User: What is the target?

Expert: It is a DUF4936 family protein from Oxalobacteraceae, possibly a single domain of it.

User: Here is its sequence: MDLYIYYRVGTAQAISLFGKIKGVQAMLQARLGIAGALKRRPGEQDGLQTWMEIYPDIPPAQADAFSRTLAQALADCGAADLISGERHVEQFEDVAPCA

And here is the starting binder, a nanobody: QVQLQESGGGLVQAGGSLRLSCAASGIIRRILVMAWYRQTPGKQRERIAIIYLNGRIKYVDSVKGRFTISRDDAKNTMYLQMNSLIPEDTAVYYCNLVGLDSHGITDFWGRGTQVTVSS

The two are predicted to dock like this:
């Protein structure tokens, strides 16, 4: 199961948020073995950028525990305070062919 | 609270085998990562085998091909099968679980079990 997380961030906060997200992602890779990615929509609108965090290969039984671990780590480093508005979390899995 | 207990250590001749067990009590669903470490006197504790959150397994080069980490979820137990033991494997072996608590990621450690490999 893959976890997709997106939100808005002001351009003035982007450099600080980037460092915090990359730090948390490095910790999650080292300790949990989950290789996260960070992408953004090209450009900005009204001084806001749209960012997406991607965390692949999360076992479904561990999805809630992983999401809490991530949220706690972001809160502990102050990343949650830099985000504008709501943090959206969506879960996707591979589309399996019908047998 | 998670409690860890290692067993299966002891004295073995070079070329022999041992199977270490680590029994965890408590809520297994909070356990994110399982690992084995070892420590010799005067050296830092070394992680030698790990099962990551997604089930991927990694070994350090010095034990790869000789040691096998595994888990039995029905018994809440992690194992380390150690084959082709050499005197350099002599150490205290620790099990480690990484779990989530109310304050974030927490390491849980066993008390350790001595493994001694005689020539």
């Amino acid at each position: 199961m893959d976890l997709y997380i997106y939100y808005r961030v002001g351009t003035a906060q982007a450099i600080s948020l980037f460092g915090k997200i990359k730090g948390v992602q490095a910790m999650l890779q080292a300790r949990l073995g989950i290789a996260g990615a960070l992408k953004r929509r090209p450009g900005e609108q009204d001084g806001l950028q749209t960012w997406m965090e991607i965390y692949p290969d999360i076992p479904p039984a561990q999805a809630d525990a992983f999401s809490r671990t991530l949220a706690q780590a972001l809160a502990d480093c102050g990343a949650a305070d830099l985000i504008s508005g709501e943090r959206h979390v969506e879960q996707f899995e591979d589309v399996a062919p019908c047998a | 609270q998670v409690q860890l207990q290692e067993s299966g250590g002891g004295l073995v001749q070079a070329g022999g085998s041992l199977r270490l067990s680590c029994a965890a009590s408590g809520i297994i669903r909070r356990i994110l990562v399982m690992a084995w470490y070892r420590q010799t006197p005067g050296k830092q504790r070394e992680r030698i085998a790990i099962i990551y959150l997604n089930g991927r397994i990694k070994y350090v080069d010095s034990v790869k091909g000789r040691f096998t980490i595994s888990r039995d979820d029905a018994k809440n137990t992690m194992y380390l099968q150690m084959n082709s033991l050499i005197p350099e494997d002599t150490a205290v072996y620790y099990c480690n679980l990484v779990g989530l608590d109310s304050h974030g990621i927490t390491d849980f450690w066993g008390r350790g079990t001595q493994v001694t490999v005689s020539s």

Where does it sit?

Expert: Numbering each chain sequentially, the site spans the target's helical residues M27, A30, R31, L32, Q62, A65, F66, R68 and T69, and its loop residues G33, I34, D57, I58 and P59. All structures and binding outcomes here are computed, not measured.

User: Is V98D/I105L in the binder expected to enhance or reduce affinity?

Expert: Neither, so the starting design stays. In CDR3, D98 forms a salt bridge with target R31, which V98 only grazed, but binder D107 loses its own, suggesting an even trade. L105 keeps target R31 and T69 but leaves M27.

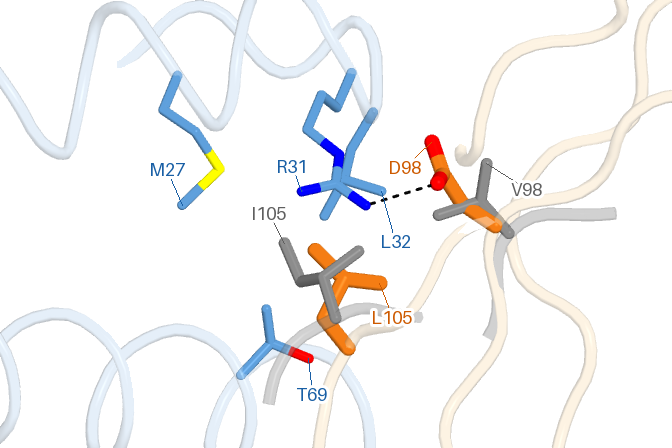
V98D/I105L near target M27, R31, L32 and T69, with old side chains gray, new ones orange and target residues blue. Throughout, dashed lines are the polar contacts of just the one model drawn; the text counts only contacts that most of the models share.

User: Does the nanobody bind better with V98E/L100E?

Expert: No, it is predicted to bind far worse, with no reliable placement. Binder L100 lay against target A65 and T69. Adding neighboring negative charges to CDR3 may be costly, but their effects cannot be separated here.

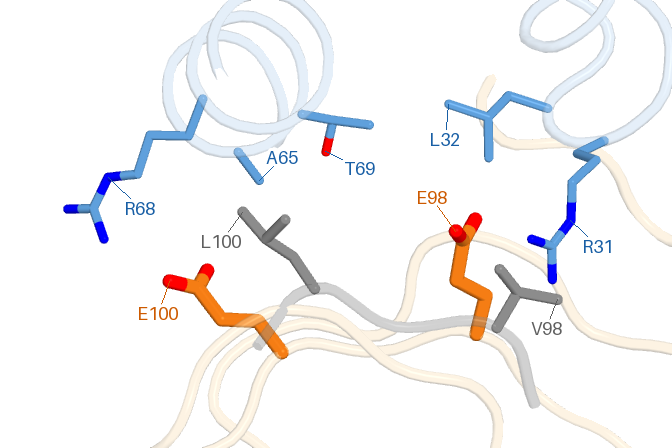
V98E/L100E laid onto the earlier pose, near target R31, A65, R68 and T69.

User: How would you classify D107G: enhancing, neutral or detrimental?

Expert: Strongly detrimental in the prediction, and the pose becomes uncertain. Glycine removes the CDR3 carboxylate that paired with target R31 and may loosen the loop too.

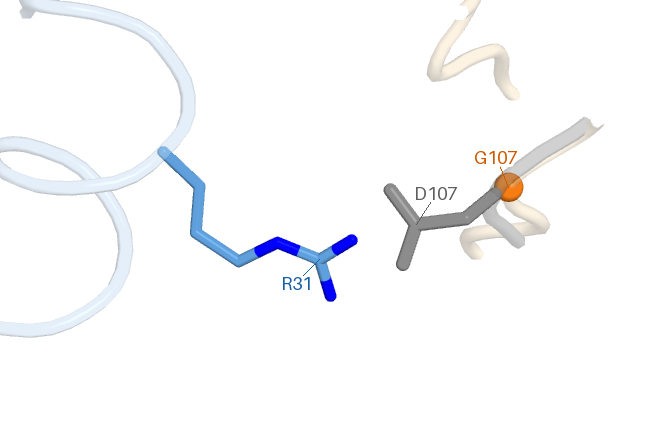
D107G laid onto the earlier pose, beside target R31.

User: Should V33D/I105Q raise or lower affinity?

Expert: It is expected to lower it sharply, leaving no dependable pose. Binder V33 in CDR1 touched target L32, while I105 rested on target M27, R31 and T69. Polar replacements probably suit these packing roles poorly, though either could be responsible.

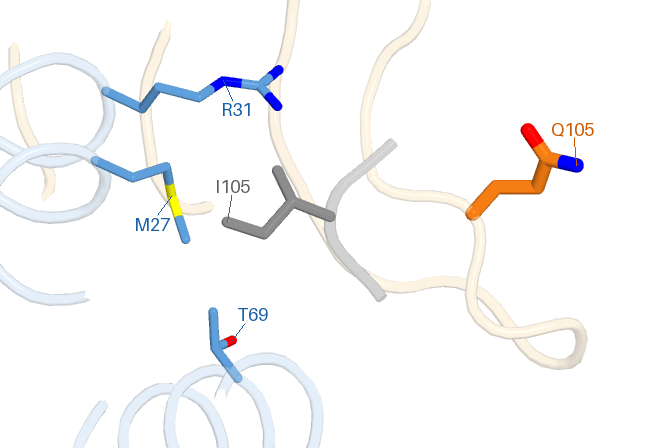
I105Q laid onto the earlier pose, near target M27, R31 and T69.

User: Is binding better with R29I/L100I?

Expert: No, it is predicted to be about the same, so the start remains the best design so far. In CDR1, R29 only brushed target Q62, and I29 makes no lasting contact. I100 keeps target A65 but loses T69, apparently at little cost.

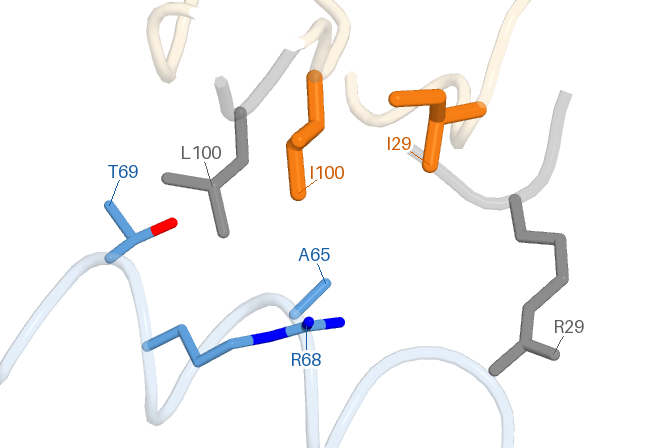
R29I/L100I with target A65, R68 and T69.

User: Is L53F enhancing, neutral or detrimental?

Expert: It is computed to be very detrimental, and the mutant cannot be placed confidently. In CDR2, L53 hydrogen-bonds backbone to backbone with target L32 and nestles among L32, I34, Q62 and F66. A rigid ring is probably too bulky there.

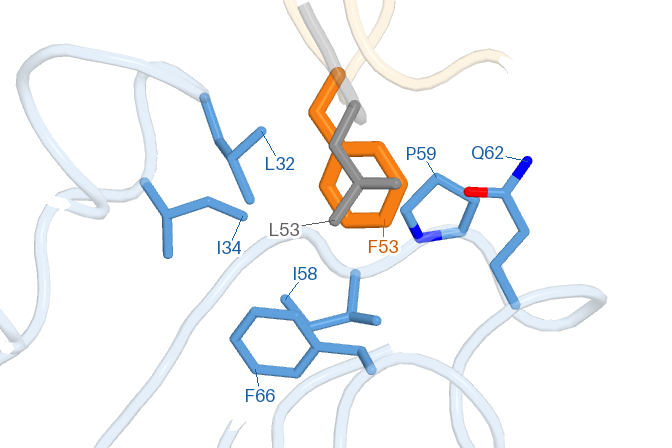
L53F among target L32, I34, Q62 and F66.

User: Which way is L53D/N54Y expected to move affinity?

Expert: Far down, again without a trustworthy pose. Aspartate puts charge where binder L53 met largely hydrophobic surface, and tyrosine adds bulk where N54 touched target I34 and D57. Either could disrupt the fit.

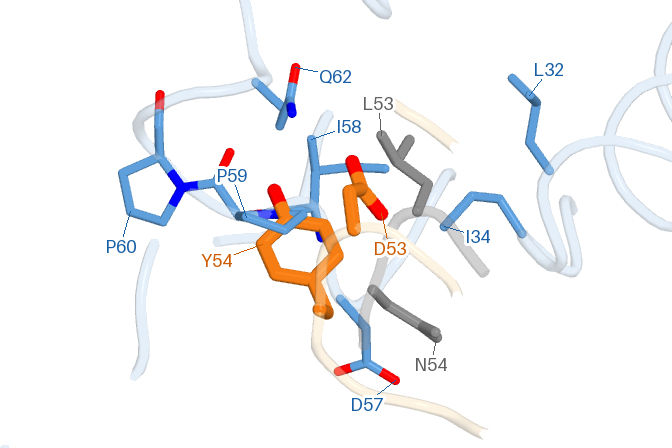
L53D/N54Y laid onto the earlier pose, near target L32, I34, D57 and Q62.

User: Does R29D/I105L improve binding?

Expert: Yes, binding is predicted to improve, making this mutant the best design so far. L105 trades target M27 for L32 while keeping R31 and T69. D29 shows no stable contact in this model, though its negative charge may suit a site bearing arginines. Neither substitution is tested alone, so the credit is unresolved.

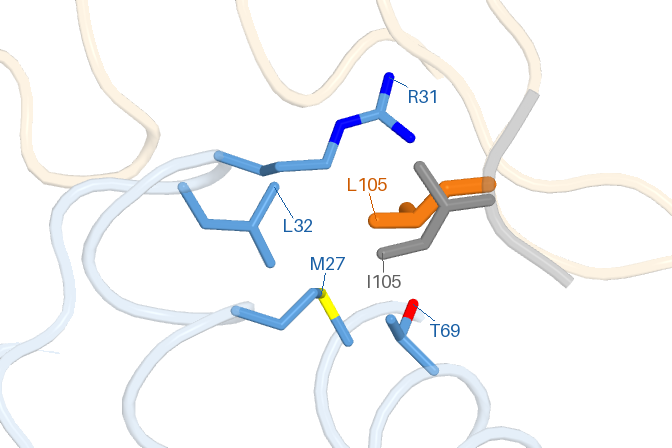
I105L beside target M27, R31, L32 and T69.

User: How does V98Y classify on that new background?

Expert: As detrimental, by prediction. Tyrosine reaches target R31 and L32, but binder L105 loses both, and binder L100 loses target R68. The ring seems to displace useful neighbors.

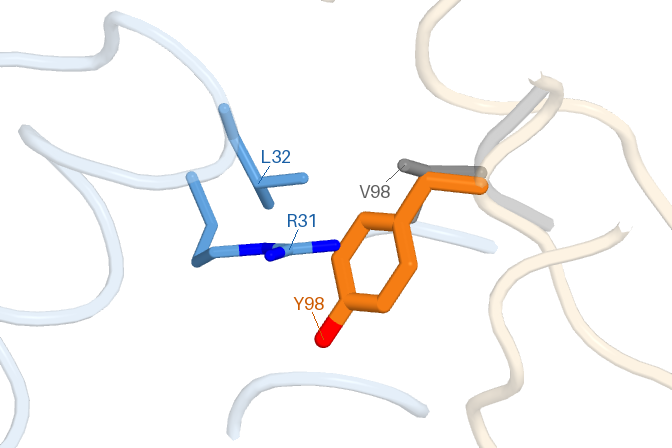
V98Y beside target R31 and L32.

User: Is R30H expected to strengthen or weaken binding?

Expert: Neither, so it is not kept. Binder R30 in CDR1 sat near the like-charged target R68, whereas histidine hydrogen-bonds to R68 and touches A65. That looks favorable, and the contacts do not explain the flat result.

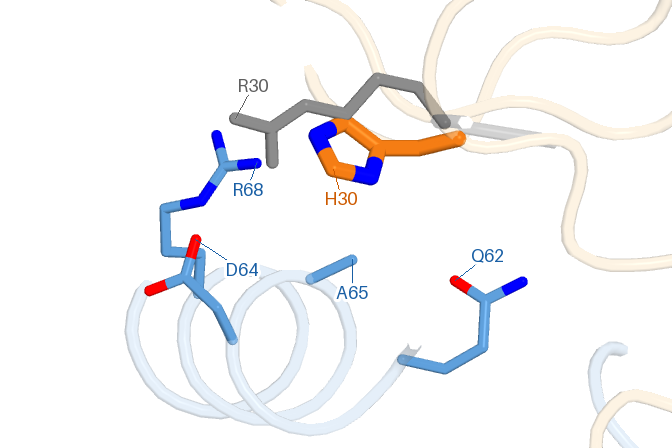
R30H near target Q62, A65 and R68.

User: Does the nanobody bind better with Y52F/L53I?

Expert: No, predicted binding is about the same, and the mutant is set aside. F52 still rests on target L32 and G33, suggesting the hydroxyl is dispensable. I53 keeps the backbone hydrogen bond and most packing but loses target F66, while binder N54 gains target P59.

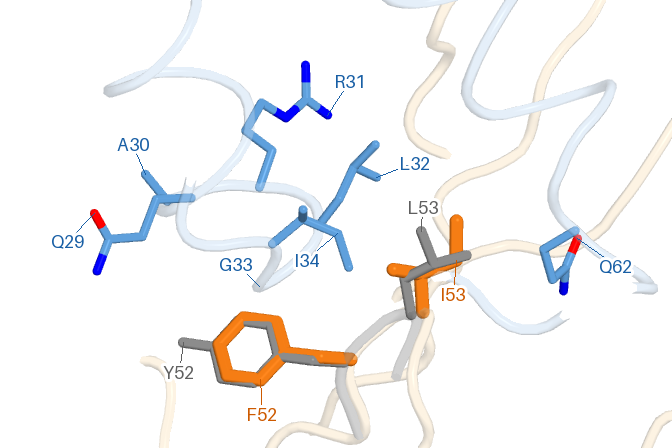
Y52F/L53I near target L32, G33, I34 and Q62.

User: Where does L105F fall: enhancing, neutral or detrimental?

Expert: Detrimental, according to the model. Phenylalanine keeps leucine's contacts with target R31, L32 and T69 and adds M27. Contacts alone do not explain the decline, though the ring may fit less comfortably.

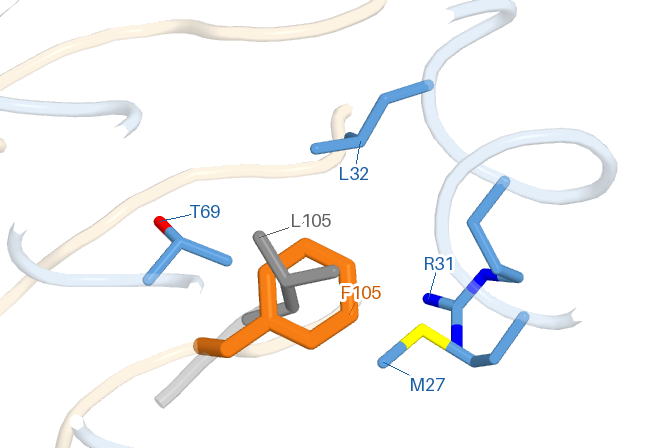
L105F beside target M27, R31, L32 and T69.

User: Would L32F/T106R in the binder enhance or reduce affinity?

Expert: It is expected to enhance it, and this becomes the best design so far. In CDR1, leucine touched only target L32, while F32 also reaches Q62, A65 and T69. In CDR3, R106 skims target R31, where threonine had no steady partner. Binder L53 gains target P59, while binder L100 and L105 lose target R68 and L32, respectively. The ring's broader packing is a plausible cause, but it is not isolated.

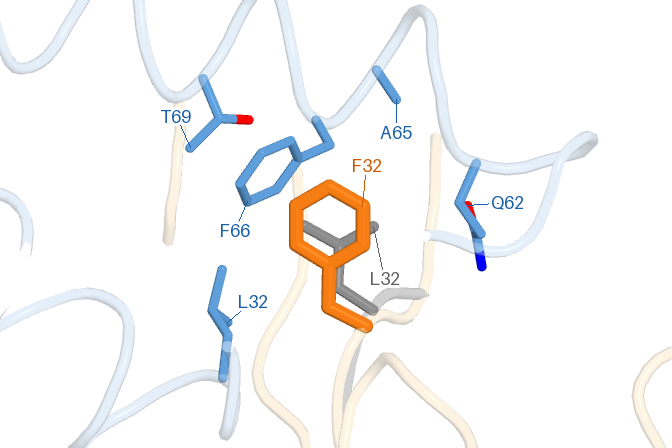
Binder L32F among target L32, Q62, A65, F66 and T69.

User: Is binding better after adding F32Y/L53F?

Expert: No, it is predicted to be far worse, with no credible pose. Both binder positions packed against target L32 and Q62, so enlarging them may crowd that patch. L53F was already damaging alone, leaving the tyrosine's effect unknown.

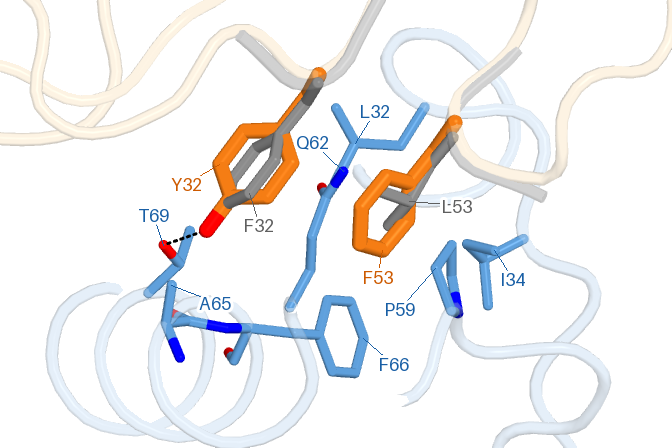
F32Y/L53F near target L32, I34, Q62, A65 and F66.

User: How would you classify L100E alone?

Expert: As enhancing in the prediction, giving a new best design so far. Glutamate keeps leucine's contact with target A65 and adds packing and a salt bridge with R68. Binder F32 gains target F66. Binder D29 gives up a salt bridge to R68 seen in the preceding best design's model, and binder I31 loses its backbone hydrogen bond to target Q62. This suggests V98E hurt the earlier V98E/L100E mutant, although the background also differs.

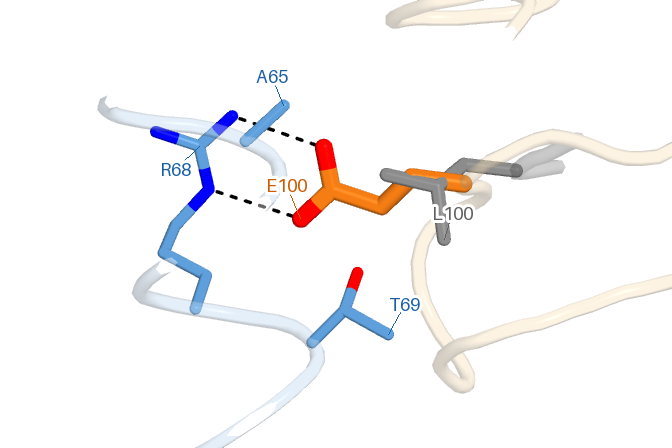
L100E beside target A65, R68 and T69.

User: Is L105Y expected to increase or decrease affinity?

Expert: To decrease it greatly, with the pose left uncertain. Leucine lay against target R31, L32 and T69. Together with L105F, this suggests that aromatic rings fit poorly here.

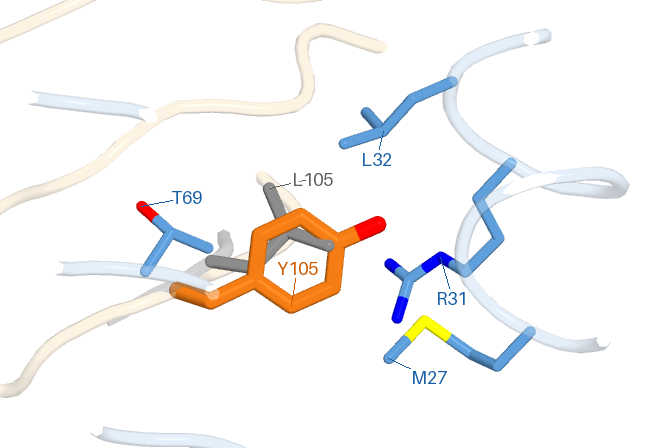
L105Y near target M27, R31, L32 and T69.

User: Which design is best overall?

Expert: The one carrying R29D/L32F/L100E/I105L/T106R. It is predicted to bind far better than the start, with moderate confidence in its interface.

Its sequence is: QVQLQESGGGLVQAGGSLRLSCAASGIIDRIFVMAWYRQTPGKQRERIAIIYLNGRIKYVDSVKGRFTISRDDAKNTMYLQMNSLIPEDTAVYYCNLVGEDSHGLRDFWGRGTQVTVSS

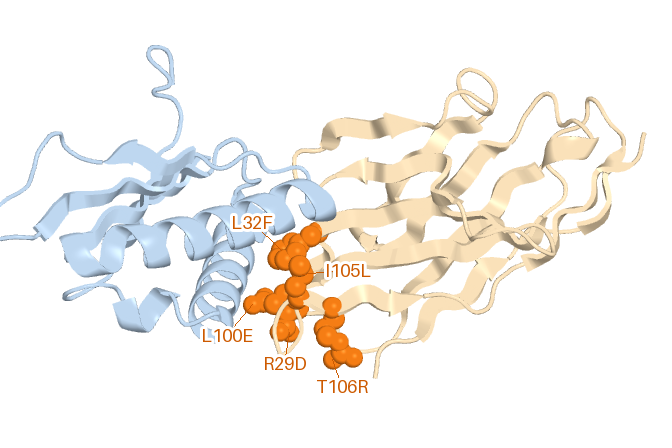
The final complex, with the target pale blue, the binder pale orange and side chains that differ from the start as orange spheres.

User: What does this target want from a binder?

Expert: The predictions favor a hydrophobic center around target L32, flanked by acidic partners for its arginines. On the binder, that means phenylalanine at 32, valine at 33, tyrosine or phenylalanine at 52, and leucine or isoleucine at 53 and 105, with the backbone at 53 hydrogen-bonded to target L32. Binder E100 pairs with target R68, and binder D107 with target R31.

They disfavor aromatic rings at binder positions 53, 98 and 105, and glycine at 107. Polar substitutions at 33, 53 and 105 and glutamate at 98 also look risky, though each appears only alongside another change.